# Designing a minibinder against FlgA

The target is the flagellar basal body P-ring formation chaperone FlgA from Methylovirgula, possibly a single domain of it: MSFESQRASARRKNRRRLAAPVLFMALVAAPAYAGNVLPVPSVTIYPGDVIKPNWIVEHDFGSGGPMRGAAIDTPTALIGKVARHTLLPGLPISANAVGEPRLIVDGQKVRVIFEQDGLIIETYAAALQAGGAGDVISIRNLDSGVTISGTVQSDGTVRVGG

The starting design is an 80-residue minibinder: EYDGIRVYPKDPKLTLEKIALIIKKFFQLFMGGEGDDDDDKKFKVEFIDEDGKKNKVAELTLNKDGDASIDDDDFELFNQ

In silico complex, binder last:
Amino acid sequence: MSFESQRASARRKNRRRLAAPVLFMALVAAPAYAGNVLPVPSVTIYPGDVIKPNWIVEHDFGSGGPMRGAAIDTPTALIGKVARHTLLPGLPISANAVGEPRLIVDGQKVRVIFEQDGLIIETYAAALQAGGAGDVISIRNLDSGVTISGTVQSDGTVRVGG
Amino acid sequence: EYDGIRVYPKDPKLTLEKIALIIKKFFQLFMGGEGDDDDDKKFKVEFIDEDGKKNKVAELTLNKDGDASIDDDDFELFNQ
Repeated sequence: MSFESQRASARRKNRRRLAAPVLFMALVAAPAYAGNVLPVPSVTIYPGDVIKPNWIVEHDFGSGGPMRGAAIDTPTALIGKVARHTLLPGLPISANAVGEPRLIVDGQKVRVIFEQDGLIIETYAAALQAGGAGDVISIRNLDSGVTISGTVQSDGTVRVGG
Repeated sequence: EYDGIRVYPKDPKLTLEKIALIIKKFFQLFMGGEGDDDDDKKFKVEFIDEDGKKNKVAELTLNKDGDASIDDDDFELFNQ
């Protein structure tokens, strides 16, 4: 039923407040990202599309995602890039599936760079394909009609040979 | 004014002979093989140094065997 039995022998002083600084070393350790959170398309993205921020969502794959490094793991590495082929919703995006925004349109006169052994040769050609940085496109020499392949550079030039 | 070929020798150790050889490889790649059968082909090539000055214009000769040569005596210095 009731009891009470209070032990009133607590004549101790309250000098136990000196334990107040106990929490200093519990600083916020940022959680280590061990996760498989990867950016994926929220919609189908077609070849040539410039990837918009609202087309990318982060998805937690848990233990079932691709190996680390097999897919792009940061949304900023995708946003503003151009899809090189169709990107399906929900699937991780590999680095080779995207390129720089289109710097060159089909038919554009482009500056061609050939470099070998410390010599740079610069000339002009017509692009036969659109492309962004890192894309391999066909270009045609307007004077000879010769068509060759070159890689689009971030400054809008096309590197050939070498 | 050139709308053709500009050449930038970035390595100061490049000899004129090596430059001609590299230009020959570029022409074989980019100009094709046609027209090497009959006569030497001559092209004006603008050499631009690393500072961006247009110091020299030379005439490149591509002979019928595909060998390239540059006539250094045709260089034109822009007066300063």

The site centers on the target's D117–G118 turn and the strands on either side. The binder's first strand pairs with the target's backbone from G118 to T123, while its first helix lies across F114, L119, I121 and I148. Residues numbered above 100 belong to the target, and the rest to the binder.

All structures and binding outcomes here come from computation, not experiment. Each trial is compared with the parent sequence, the best design up to that point, and its changes carry forward only if they improve on it.

## 1. I23L+G33P+T61I

I23L+G33P+T61I is expected to enhance affinity and becomes the parent sequence. In the first helix, I23 only grazes L119 and I121, whereas L23 rests against I121. Loop position 33 and third-strand position 61 make no lasting target contact before or after. Elsewhere, K18 gains a salt bridge to D117, and F30 loses contact with V112. Leucine may fit the hydrophobic surface better, but no single change can be credited.

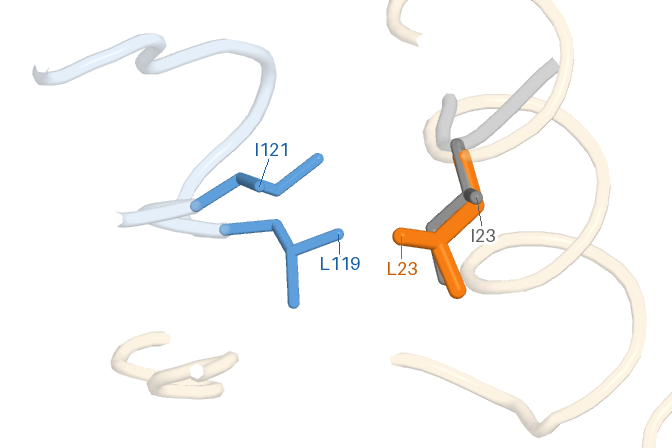
I23L near L119 and I121, with the old side chain in gray, the new one in orange and target residues in blue. Only one of the repeated predictions is pictured each time, with dashes for its possible hydrogen bonds; the description keeps to bonds found in a majority of the models.

## 2. V7W+I19Y+M31T

V7W+I19Y+M31T is a far poorer predicted binder, and the model cannot place it reliably. In the parent sequence, V7 in the first strand and I19 in the helix both touch L119, while M31 only brushes N141, S144 and V146. Two large aromatics may overcrowd L119, though there is no dependable structure to confirm this.

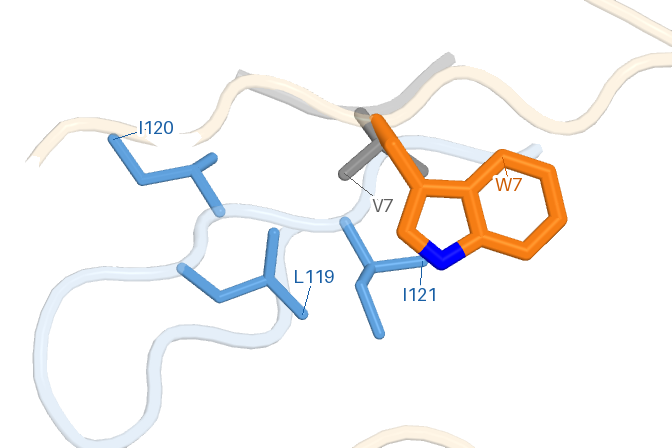
V7W with target residues L119, I120 and I121.

## 3. R6K

R6K leaves predicted affinity about the same. Either residue pairs with E122 through its backbone, a strand-to-strand interaction that does not require a particular side chain.

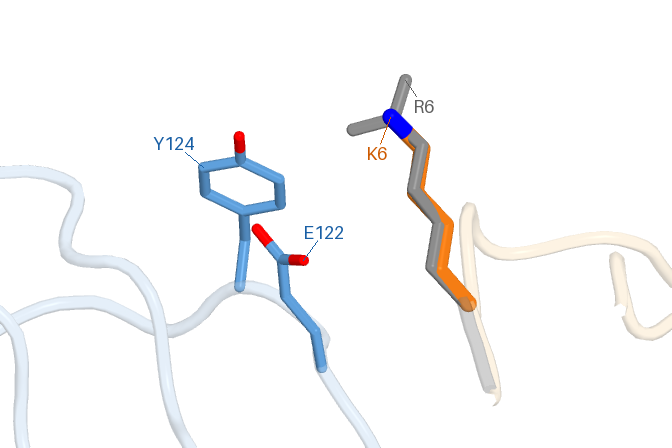
R6K with target residues E122 and Y124.

## 4. V7S

V7S is computed to be neutral. Serine gives up valine's packing against L119 and only skims L119, I120 and I121, while Y2 picks up a contact with D143. The valine contact appears dispensable, so the trouble in trial 2, if it arose here, more likely came from excess bulk.

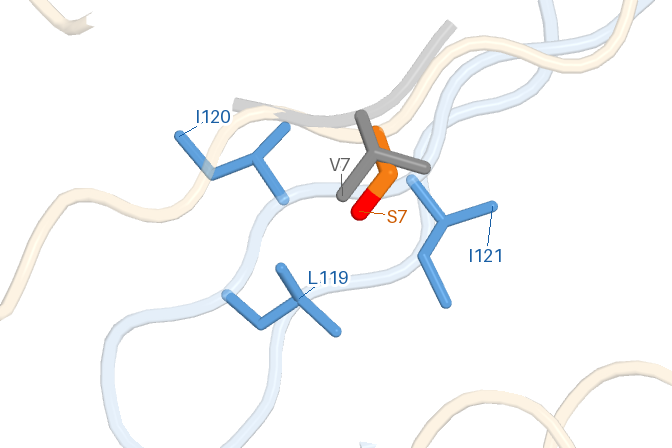
V7S with target residues L119, I120 and I121.

## 5. Y2K+Y8S+I22V+F30A

Y2K+Y8S+I22V+F30A is predicted to bind more weakly. S8 keeps the backbone pairing with I120 but loses tyrosine's packing against I120 and E122 and its hydrogen bond to E122. V22 retains L119 but no longer reaches Q116. A30 gives up the ring's contacts with T123, A125, N141 and I148, keeping only a backbone hydrogen bond to S144. Position 2 stays peripheral, D3 meets Y124, and R6 comes near the like-charged R111. Lost aromatic packing is a plausible cause, although the changes are not separated.

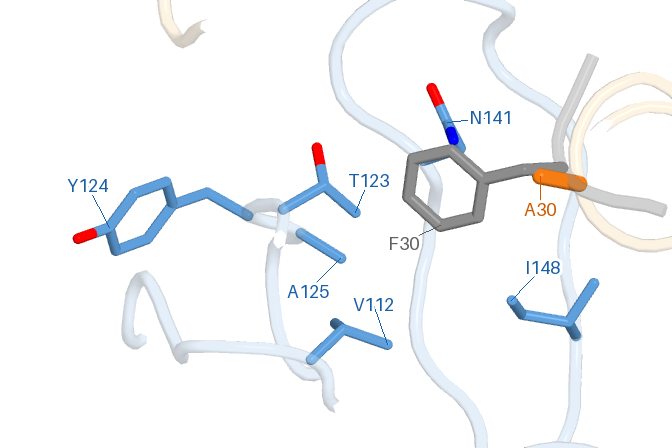
F30A with target residues V112, T123, Y124, A125, N141 and I148.

## 6. G32V

G32V is computed to be favorable and joins the parent sequence. The valine, in the loop after the first helix, only brushes S144 and V146, little more than glycine did. Its neighbors gain more: F30 now reaches I139 and R140, and P33 settles against S144. Replacing a flexible glycine may steady the end of the helix against the target.

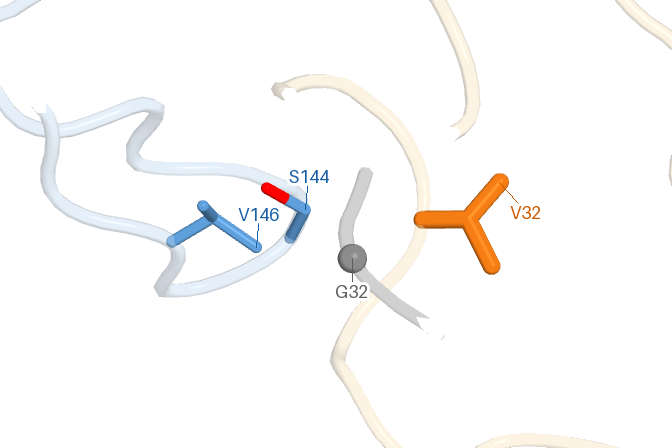
G32V with target residues S144 and V146.

## 7. D3N+Y8N+K25I+M31L

D3N+Y8N+K25I+M31L is expected to reduce affinity sharply. N3 loses the salt bridge to K109, and I25 loses lysine's contact with F114 and hydrogen bond to Q116. N8 drops tyrosine's side-chain contacts, and its backbone pairs with G118 instead of I120, suggesting that the strand has slipped. Position 31 stays marginal, while F30 loses its backbone hydrogen bond to N141. The losses are too widespread to assign to one change.

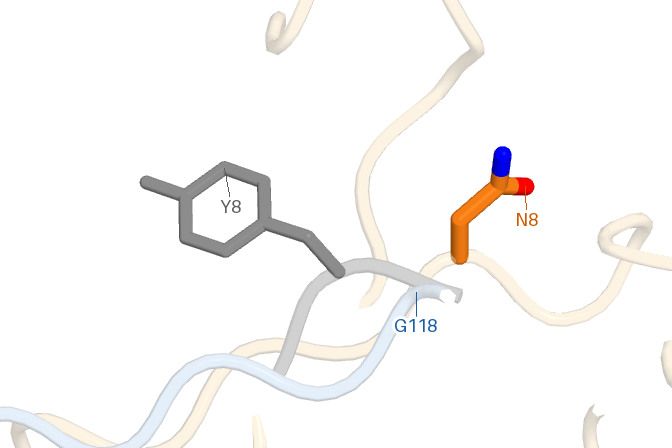
Y8N with target residue G118, the old binder superimposed on the new pose.

## 8. G4W+K10E+L23I

G4W+K10E+L23I is predicted to bind much more weakly. W4 loses glycine's backbone hydrogen bond to T123 and only grazes E122 and T123, perhaps because the loop cannot make the same approach with a bulky residue. I23 withdraws from close contact with I121. E10 keeps lysine's backbone pairing with G118 and its packing against I120, so the visible losses are at positions 4 and 23.

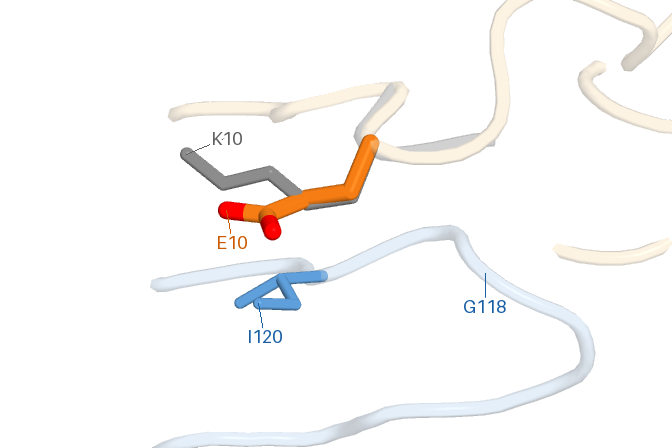
K10E with target residues G118 and I120.

## 9. F30M

F30M is computed to be unfavorable. At this end of the helix, methionine keeps V112, I148 and the backbone hydrogen bonds to N141 and S144, but loses packing against T123, A125, I139, R140 and N141. P33 also leaves S144, while L29 gains V160. Hydrophobicity alone seems insufficient: the broad, flat ring covers a patch that a slender chain cannot.

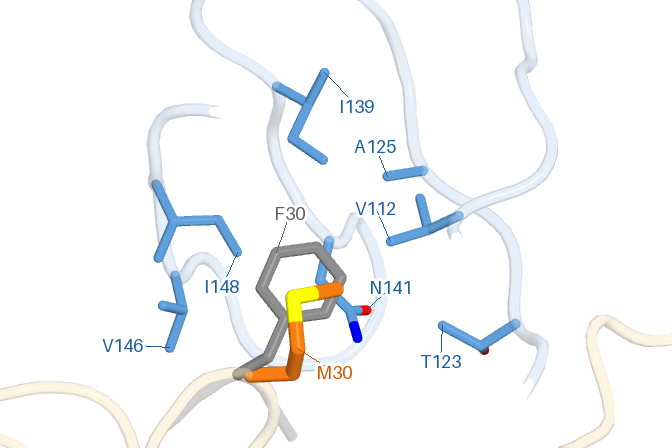
F30M with target residues V112, T123, A125, I139, N141, V146 and I148.

## 10. I19V

I19V makes no appreciable difference to predicted affinity. The shorter side chain still reaches L119 from the helix, although P9 loses its contact there. A compact aliphatic residue appears sufficient.

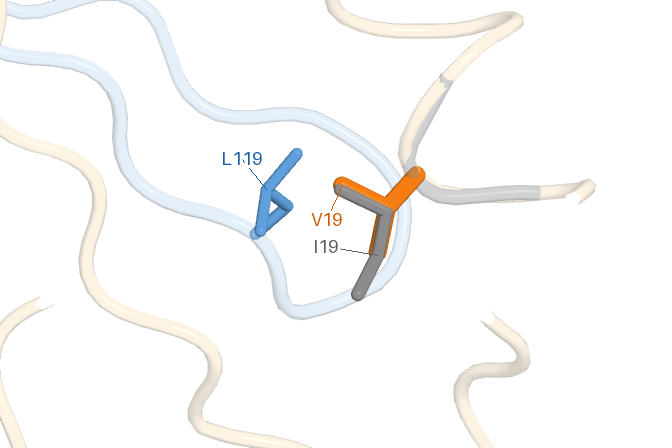
I19V with target residue L119.

## 11. L16Y+I19V+L29M+A58M

L16Y+I19V+L29M+A58M is a better predicted binder and becomes the parent sequence. Where L29 touches I148, the longer, more flexible M29 reaches both I148 and F114. V19 keeps L119, and R6 gains a salt bridge to E122. Helix position 16 and third-strand position 58 remain off the interface. Since I19V was neutral alone, L29M is a plausible contributor, but indirect effects from the other changes remain possible.

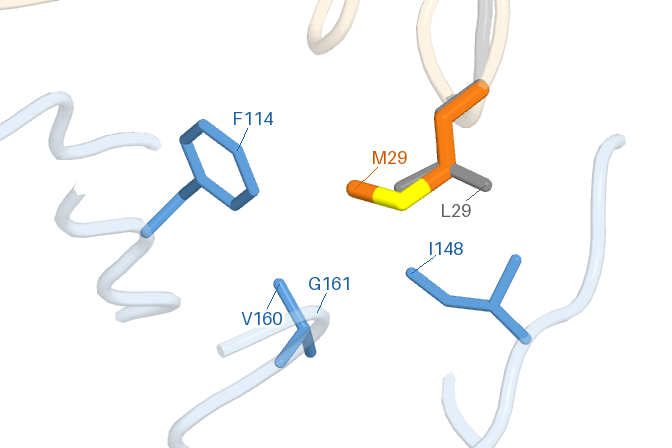
L29M with target residues F114, I148, V160 and G161.

## 12. E1W+K10N+L23I+K25F

With E1W+K10N+L23I+K25F, expected affinity falls steeply. N10 keeps its backbone bond to G118 but loses I120, and nearby, P9 leaves L119 and D11 unpairs from G118. F25 touches F114 but cannot supply lysine's hydrogen bond to Q116. I23 again makes only glancing contact, as in trial 8, which casts suspicion on it without isolating it. Position 1 stays clear of the target, and Y2 gains D143.

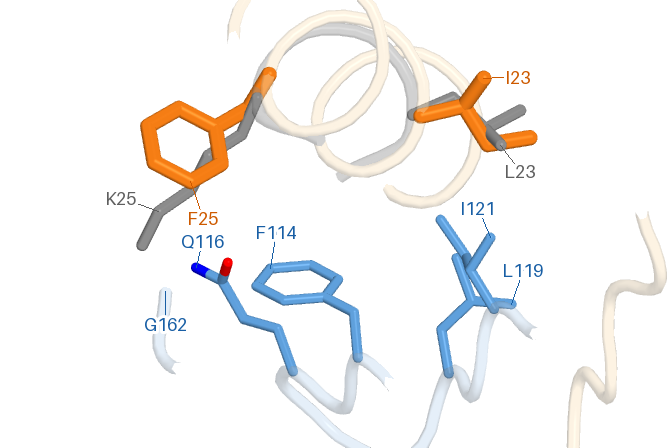
K25F and L23I with target residues F114, Q116, L119, I121 and G162.

## 13. K10H+L23Y+F30Y

K10H+L23Y+F30Y is computed to be strongly unfavorable, with no trustworthy bound arrangement. In the parent sequence, K10 engages G118 and I120, L23 meets I121, and F30 fills the patch around V112, A125 and I148. Tyrosine may be too large at 23, or its hydroxyl hard to bury at 30, but the structure is too uncertain to say.

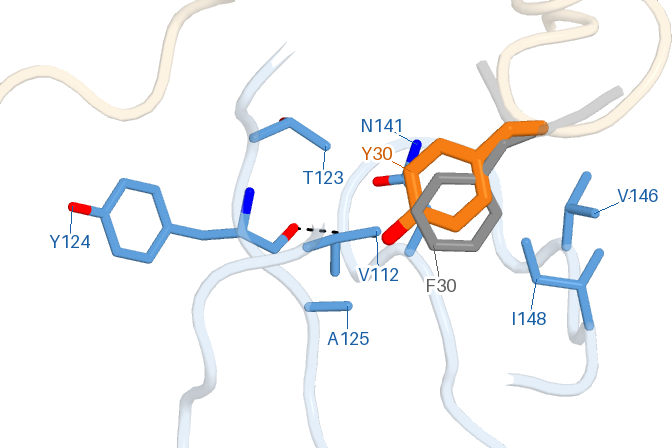
F30Y with target residues V112, T123, Y124, A125, N141, V146 and I148.

## 14. R6K+D39S+D72K

R6K+D39S+D72K is predicted to bind about as tightly as the parent sequence. K6 keeps the backbone pairing with E122 but loses the salt bridge. Loop position 39 and second-helix position 72 do not engage the target. V7 gains I121 as P9 loses L119, with no evident net effect.

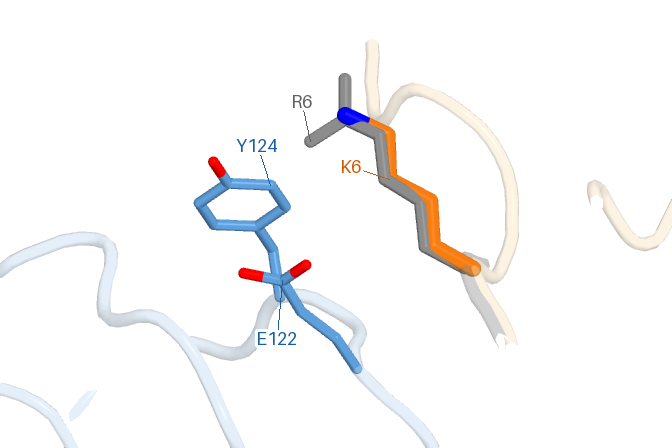
R6K with target residues E122 and Y124.

## 15. R6K

R6K alone, on the current parent sequence, is again computed to be neutral. The E122 salt bridge disappears while the backbone pairing holds, so that bridge is unlikely to explain the gain in trial 11.

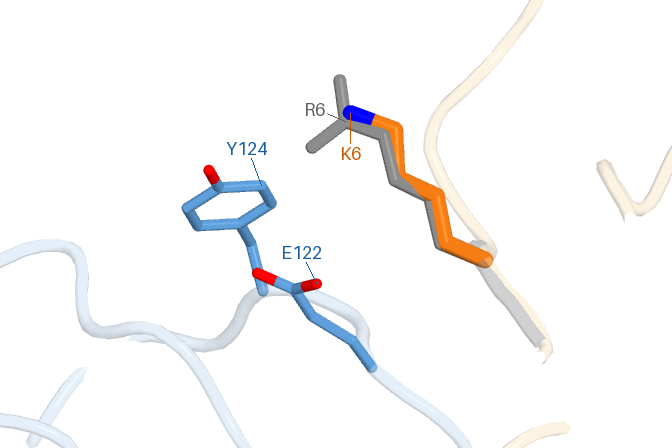
R6K beside target residues E122 and Y124.

## 16. K10E

K10E has little effect on expected affinity. Glutamate preserves the G118 backbone bond and the I120 contact, although P9 loses L119. Charge seems unimportant at this loop position, which points further toward G4W or L23I as the problem in trial 8.

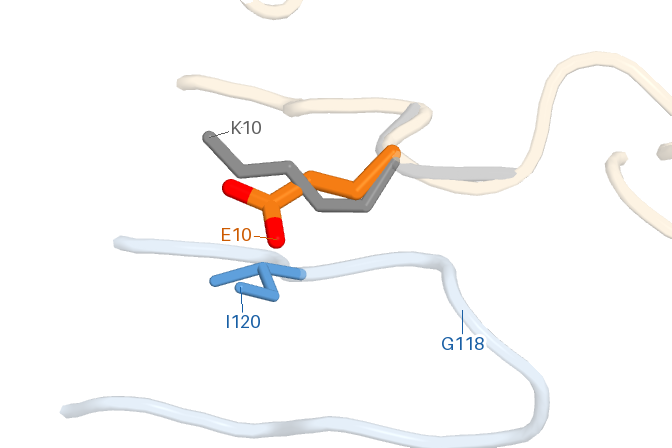
K10E beside target residues G118 and I120.

## 17. K13E

K13E leaves modelled binding essentially unchanged. Neither side chain makes sustained contact with the target from this loop, which probably explains why the charge reversal is tolerated.

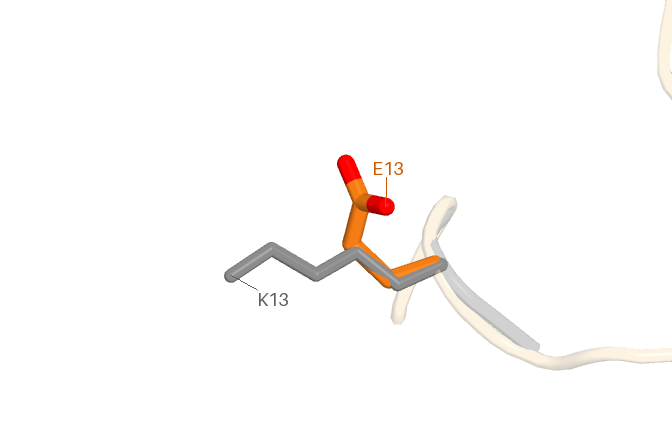
K13E, with no target residue close enough to be drawn.

## What this target wants from a binder

The best design comes from trial 11 and carries L16Y+I19V+I23L+L29M+G32V+G33P+A58M+T61I: EYDGIRVYPKDPKLTYEKVALILKKFFQMFMVPEGDDDDDKKFKVEFIDEDGKKNKVMELILNKDGDASIDDDDFELFNQ

It is predicted to bind far more tightly than the starting design, with a confidently modelled interface.

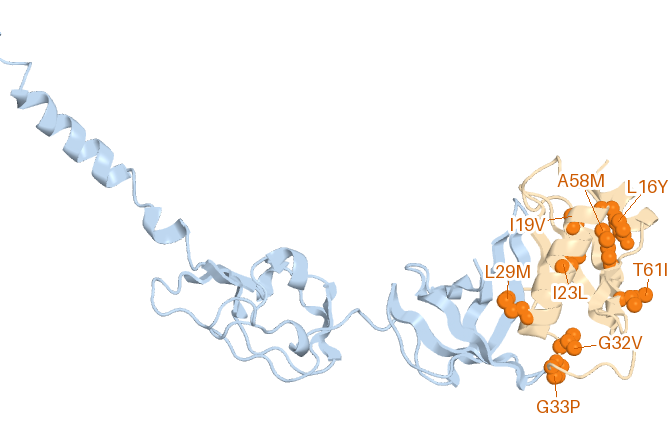
The whole final complex, with the target in pale blue, the binder in pale orange and side chains that differ from the start as orange spheres.

The predictions favor a strand that pairs with the target's backbone at G118, I120, E122 and T123. Along it, they support keeping G4 and the Y8 ring over I120 and E122, though neither was changed alone. Position 6 accepts arginine or lysine, 7 valine or serine, and 10 lysine or glutamate.

On the helix, they favor a hydrophobic face: isoleucine or valine at 19 against L119, I22 near Q116, L23 against I121, F26 over F114 and I121, and M29 between F114 and I148. The best-supported choices, each isolated by a single change, are phenylalanine over methionine at 30 and valine over glycine at 32. Polar partners line the edges, with D3 at K109, K18 at D117 and K25 at Q116, although their individual contributions are untested.

The predictions argue against trimming F30. More tentatively, since the evidence comes from combined changes, they disfavor large aromatics at 4, 7, 19 and 23, tyrosine at 30, small polar residues at 8, isoleucine at 23, and hydrophobic replacements for K25.